User: This minibinder is designed against an ANTAR domain-containing protein from Streptomyces.

Target sequence: MGERDDDGREAALQEEIEQLKAALESRAVIDQAIGVVVAHGRLPSRQAREVLIEVSQHTNTKLREVATHLVQWPMCAWLPPEIRTALDAALQRRTSRDRTEEPPPASSS

Starting binder: PTRPERIIMKFAKKEPKRIAKIIKKYGTNVDAMTIRDLVSMILDVVKIVDEDLDNVKNNEEFDAVFDGYDVIFLFLEEILRRLKAQ

How does it sit on the target?

Advisor: All structures here are computed, and every statement about binding rests on a prediction rather than a measurement. The binder lays helices 3 and 4, and the loop between them, against a mostly helical surface. Its Leu53, Val56, Phe62 and Phe66 cover a hydrophobic patch around target Ile30, Ile53 and Leu63, while its Ile42 and Leu76 meet target Leu20. Binder Asp50 and Asp54 form salt bridges with target Arg64, binder Asp63 with target Arg49, and binder Asp70 with target Arg27.

User: Take each binder swap as a step, compared with the best design so far, the reference. What does p.Tyr69Glu do?

Advisor: Predicted affinity decreases sharply. Binder Tyr69, in helix 4, rests against target Ala23 and Arg27, and with glutamate there is no reliable bound arrangement. An acid might seem a natural partner for arginine, but it probably cannot replace the broad packing surface of a ring.

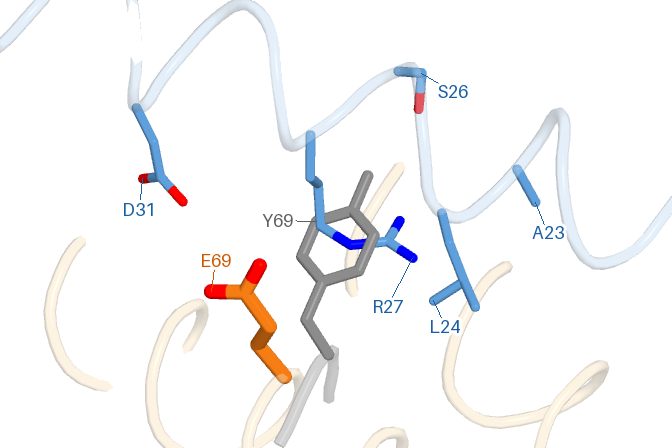
The p.Tyr69Glu swap near target Ala23 and Arg27, with the old side chain gray, the new one orange and target residues blue. In every panel, a dashed line is a polar contact in that particular model; the description keeps to bonds found in a majority of the models.

User: What about p.Asp54Phe?

Advisor: It is strongly disfavored by the calculation. Binder Asp54, in helix 3, touches target Lys62 and pairs with target Arg64, while the variant cannot be placed with confidence. The likely cost is trading a complementary charge for a bulky hydrophobic group beside basic residues.

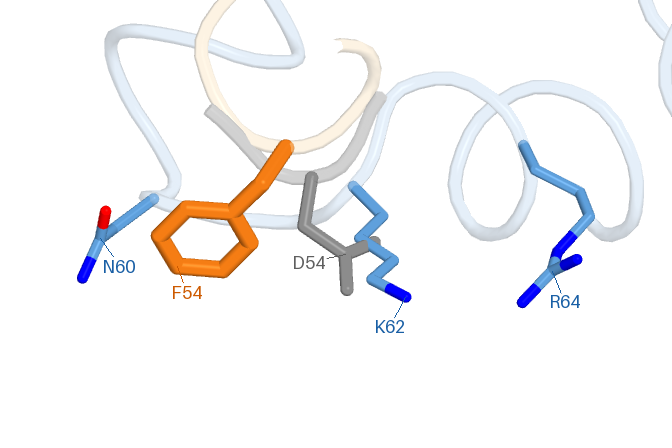
The p.Asp54Phe swap beside target Lys62 and Arg64.

User: And p.Lys57Arg?

Advisor: Predicted affinity is about the same, so the reference stays. Either side chain at this loop position lies against target Gln57, as one might expect when both are long and positively charged.

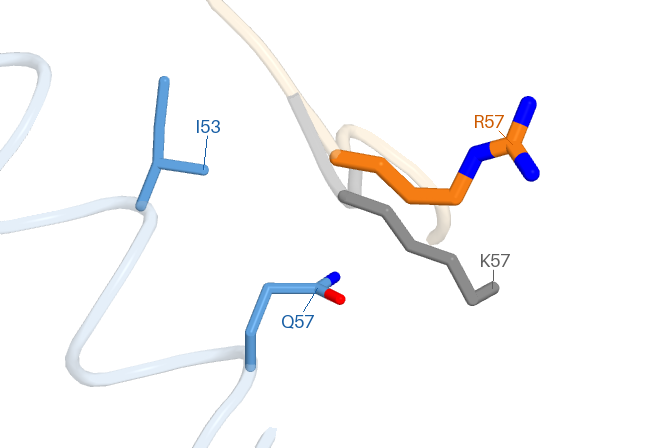
The p.Lys57Arg swap with target Ile53 and Gln57.

User: How does p.Asn59Thr fare?

Advisor: The calculation has no real preference, and asparagine stays. Binder Asn59, in helix 4, hydrogen bonds to target Arg49 and Glu50, whereas threonine only grazes target Glu50 and Ile53. Those hydrogen bonds apparently add little, perhaps because water can satisfy the same groups.

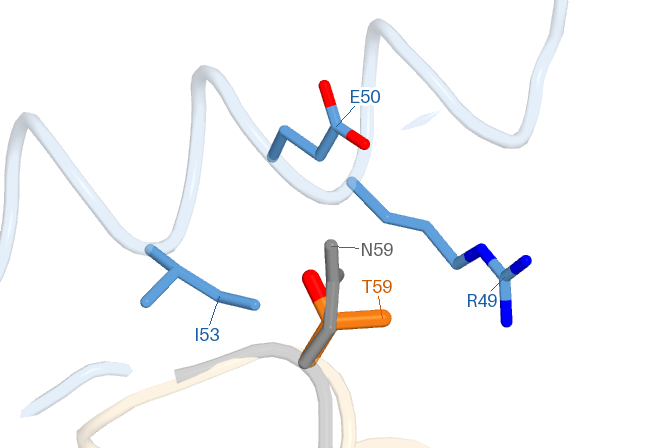
The p.Asn59Thr swap near target Arg49, Glu50 and Ile53.

User: What happens with p.Asp63Trp?

Advisor: Predicted affinity is far lower. The salt bridge from this helix 4 position to target Arg49 is removed, and no dependable complex emerges. Tryptophan offers no negative charge and is much larger, so both lost pairing and crowding could contribute.

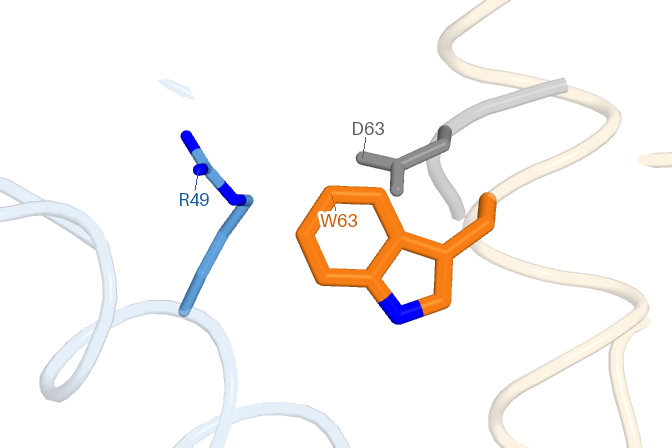
The p.Asp63Trp swap beside target Arg49.

User: And p.Phe62Glu?

Advisor: This step is heavily disfavored by the calculation. From helix 4, binder Phe62 nestles among target Ile30, Arg49, Ile53 and Leu63, but the glutamate variant has no trustworthy placement. Burying a charge in such a largely nonpolar site is probably costly, even with an arginine nearby.

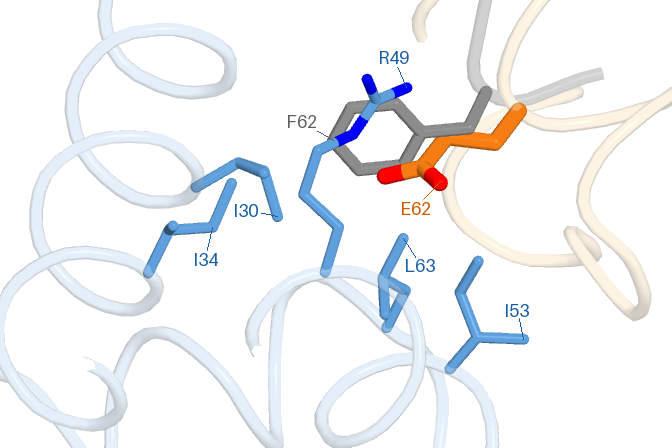
The p.Phe62Glu swap among target Ile30, Ile34, Arg49, Ile53 and Leu63.

User: What does p.Val56Lys give?

Advisor: A large decrease in predicted affinity. Binder Val56 reaches from the loop to target Ile53 and Leu63, and with lysine the binding geometry becomes uncertain. A compact hydrophobic side chain seems to suit these neighbors better than a long, charged one.

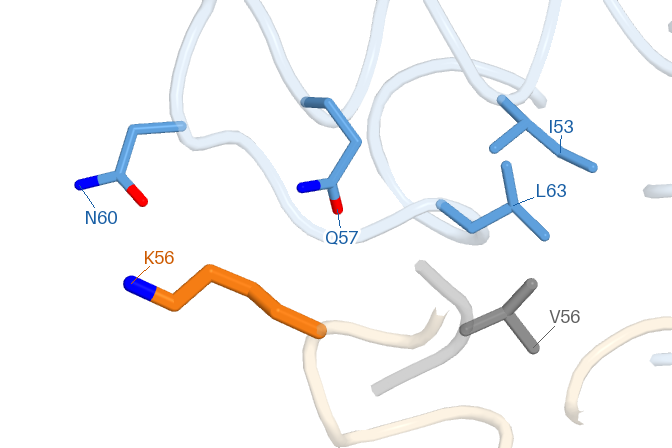
The p.Val56Lys variant laid onto the earlier design's pose, near target Ile53 and Leu63.

User: How about p.Phe73Glu?

Advisor: Predicted affinity increases, and this variant becomes the reference. Binder Phe73, in helix 4, has no consistent contact with the target, whereas glutamate forms a salt bridge with target Arg27. The gain plausibly comes from adding a charge partner without giving up a ring that packs on the target.

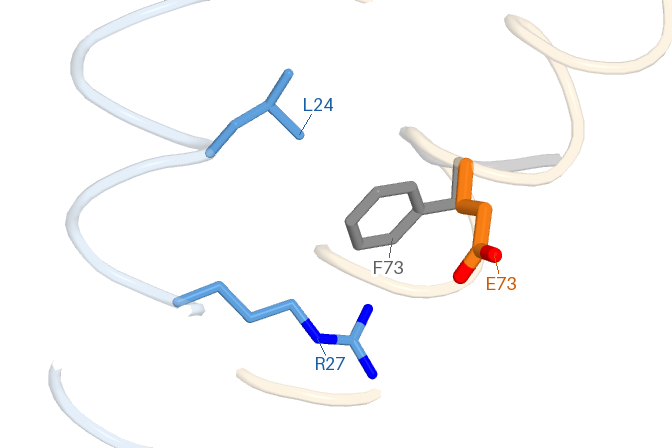
The p.Phe73Glu swap with target Leu24 and Arg27.

User: What does p.Asp50Glu do on that reference?

Advisor: Predicted affinity hardly changes, so aspartate stays. Both acids at this helix 3 position make a salt bridge and a backbone hydrogen bond with target Arg64. The longer glutamate also touches target Ala23 and hydrogen bonds to target Ser26. Elsewhere, binder Asp54 pairs with target Lys62 and binder Phe62 reaches target Ile34. Keeping the charge seems to matter more than these additions.

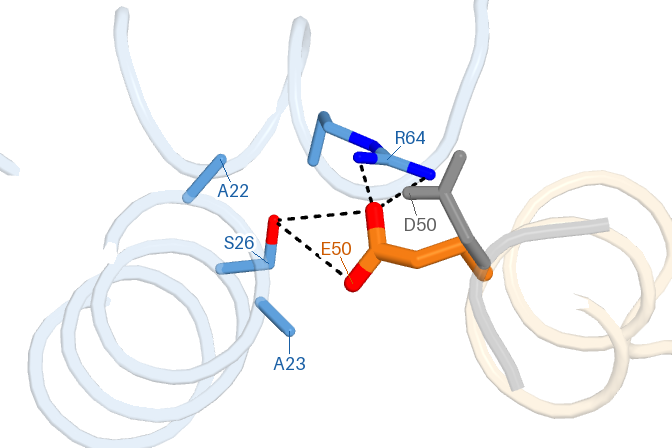
The p.Asp50Glu swap near target Ala23, Ser26 and Arg64.

User: And p.Tyr69Ala?

Advisor: Predicted affinity is much lower. Alanine removes the ring that lies against target Ala23 and Arg27, and the complex is no longer modelled confidently. Since a small neutral residue and glutamate both fare poorly, lost packing is the likelier shared cause.

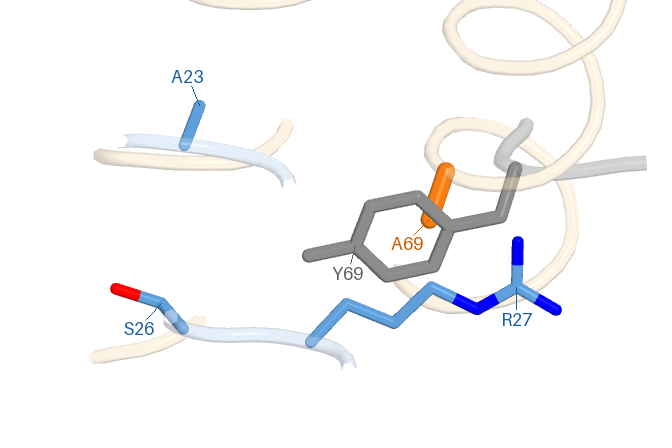
The p.Tyr69Ala swap beside target Ala23, Ser26 and Arg27.

User: What is the result of p.Leu53Phe?

Advisor: It is disfavored by the calculation. In the reference, Leu53 of binder helix 3 sits against target Ile30 and Arg64, and phenylalanine keeps those partners. Binder Asn59 even gains contacts with target Arg46 and Arg49, and binder Asp63 a salt bridge with target Arg46. The contacts do not explain the decrease, though a rigid ring may fit this space less comfortably.

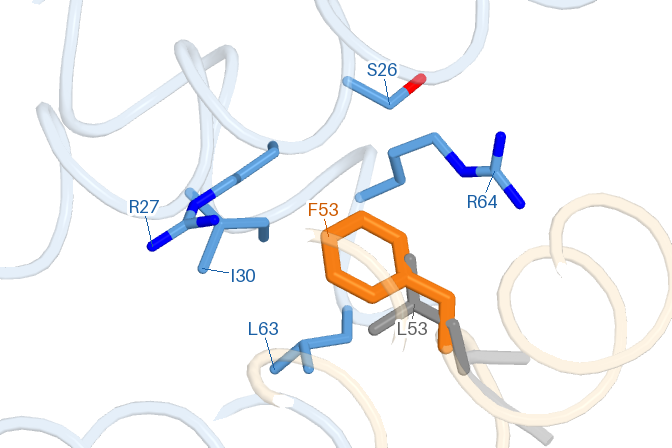
The p.Leu53Phe swap near target Ile30, Leu63 and Arg64.

User: What about p.Lys84Ala?

Advisor: Predicted affinity is higher, so Ala84 joins Glu73 in the reference. Neither residue at this helix 4 position steadily touches the target. Elsewhere, binder Ile35 gains packing with target Leu13, binder Val39 meets target Glu16, and binder Asp54 pairs with target Lys62, while binder Tyr69 loses touch with target Ala23. The effect appears indirect, perhaps a small shift in how the binder sits.

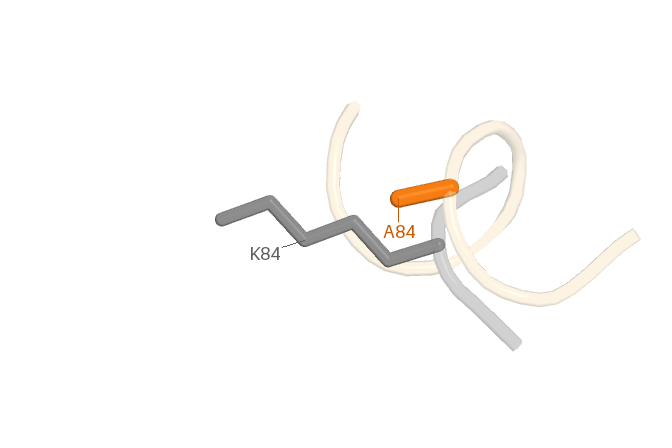
The p.Lys84Ala swap, with the old binder laid onto the new pose and no target residue close enough to draw.

User: And p.Leu53Met?

Advisor: Predicted affinity is essentially level, and leucine stays. Methionine keeps the contact with target Ile30 and trades target Arg64 for target Leu63. Its flexible hydrophobic chain may adapt to this space more easily than phenylalanine does.

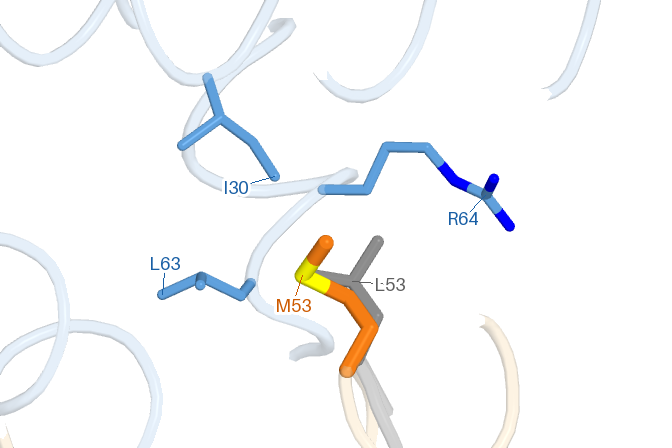
The p.Leu53Met swap with target Ile30, Leu63 and Arg64.

User: How does p.Thr34Ser compare?

Advisor: It is neither favored nor disfavored by the calculation, and is not carried forward. Both small hydroxyl side chains occupy a binder loop without any lasting target contact.

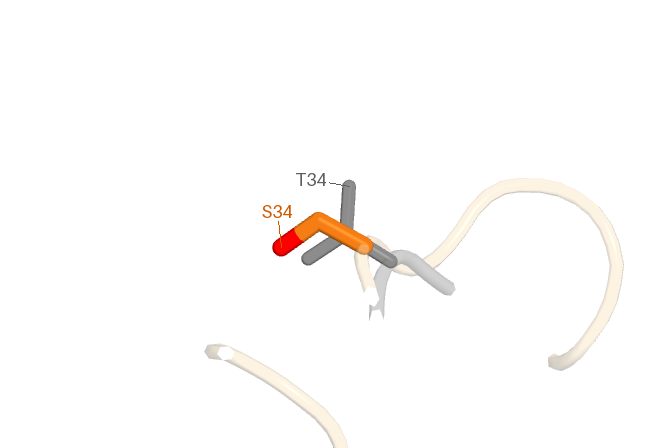
The p.Thr34Ser swap, with no target residue near enough to show.

User: What does p.Tyr69Trp do?

Advisor: Predicted affinity holds steady, so tyrosine stays. In the current reference, tyrosine leans on target Arg27, and tryptophan extends that contact to target Ser26 and Ile30. Binder Asn59 also gains a hydrogen bond to the backbone of target Arg46. However, binder Ile35, Phe66 and Ile72 lose their respective contacts with target Leu13, Ile30 and Leu24. Taken with glutamate and alanine, this suggests that the position needs a large, probably aromatic side chain, with no net reward for further bulk.

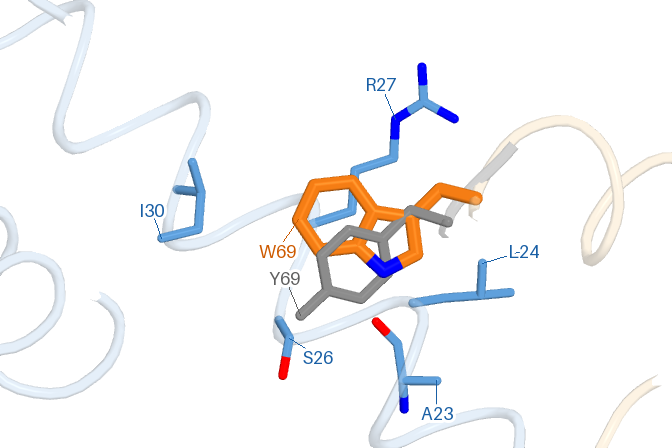
The p.Tyr69Trp swap near target Ser26, Arg27 and Ile30.

User: And p.Asn59Glu?

Advisor: There is little change in predicted affinity, and the reference stands. In place of asparagine's hydrogen bonds to target Arg49 and Glu50, glutamate forms salt bridges with target Arg46 and Arg49. It also lies against the negatively charged target Glu50, so attraction and repulsion may cancel.

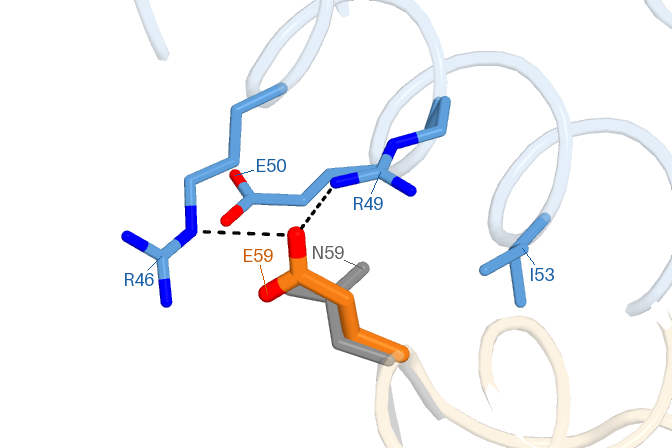
The p.Asn59Glu swap among target Arg46, Arg49 and Glu50.

User: What comes of p.Asp50Ile?

Advisor: Predicted affinity decreases greatly. Isoleucine touches target Gln19 and Ala23 but gives up the salt bridge with target Arg64. Binder Tyr69 and Leu76 gain contacts with target Ala23 and Leu24, respectively, while binder Ile35, Val39 and Leu43 lose theirs with target Leu13, Glu16 and Leu20. Because glutamate is tolerated here, the missing negative charge is the likely cause.

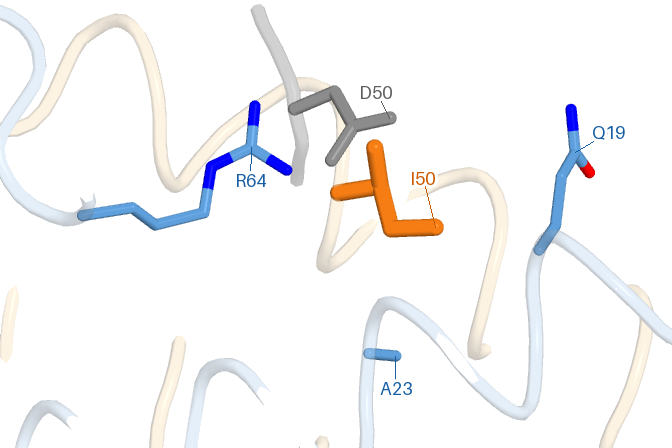
The p.Asp50Ile swap near target Gln19, Ala23 and Arg64.

User: What about p.Ile7Ala?

Advisor: It is favored by the calculation and becomes the reference. Position 7 lies in binder helix 1, where neither side chain makes a steady target contact. Binder Asn59 gains a hydrogen bond to the backbone of target Arg46, but that bond also appears with p.Tyr69Trp without a net benefit. The contacts leave this gain largely unexplained.

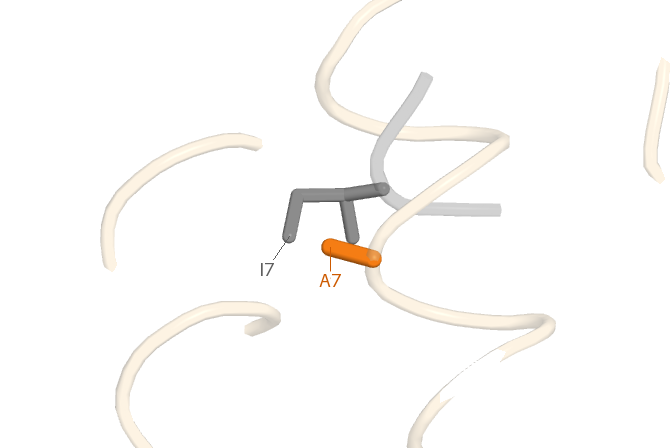
The p.Ile7Ala swap, with no target residue close enough to appear.

User: Which design ranks highest overall?

Advisor: The one carrying p.Ile7Ala, p.Phe73Glu and p.Lys84Ala. Its predicted affinity is far higher than that of the start, and its interface is modelled with confidence.

Final binder: PTRPERAIMKFAKKEPKRIAKIIKKYGTNVDAMTIRDLVSMILDVVKIVDEDLDNVKNNEEFDAVFDGYDVIELFLEEILRRLAAQ

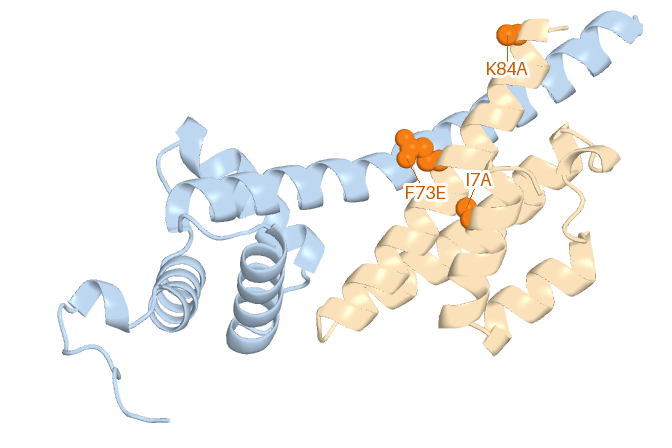
The whole final complex, with the target pale blue, the binder pale orange and side chains that differ from the start as orange spheres.

User: What does this target want from a binder?

Advisor: The predictions favor a hydrophobic center bordered by acids. Against target Ile30, Ile53 and Leu63, they favor binder Phe62, Val56 and a leucine or methionine at position 53. Binder position 69 does best with tyrosine or tryptophan against target Arg27. The favored acids face arginines: binder positions 50 and 54 pair with target Arg64, position 63 with target Arg46 and Arg49, and position 73 with target Arg27. Binder Phe66, Asp70 and the packing around target Leu20 also belong to the modelled interface, though no swap tests them directly.

Binder positions 34, 57 and 59 tolerate the alternatives tried, and alanine is favored at 7 and 84, apparently indirectly. The predictions argue against putting a charge at binder position 56 or 62, removing the ring at 69, placing phenylalanine at 53, or replacing the acids at 50, 54 and 63 with hydrophobic side chains.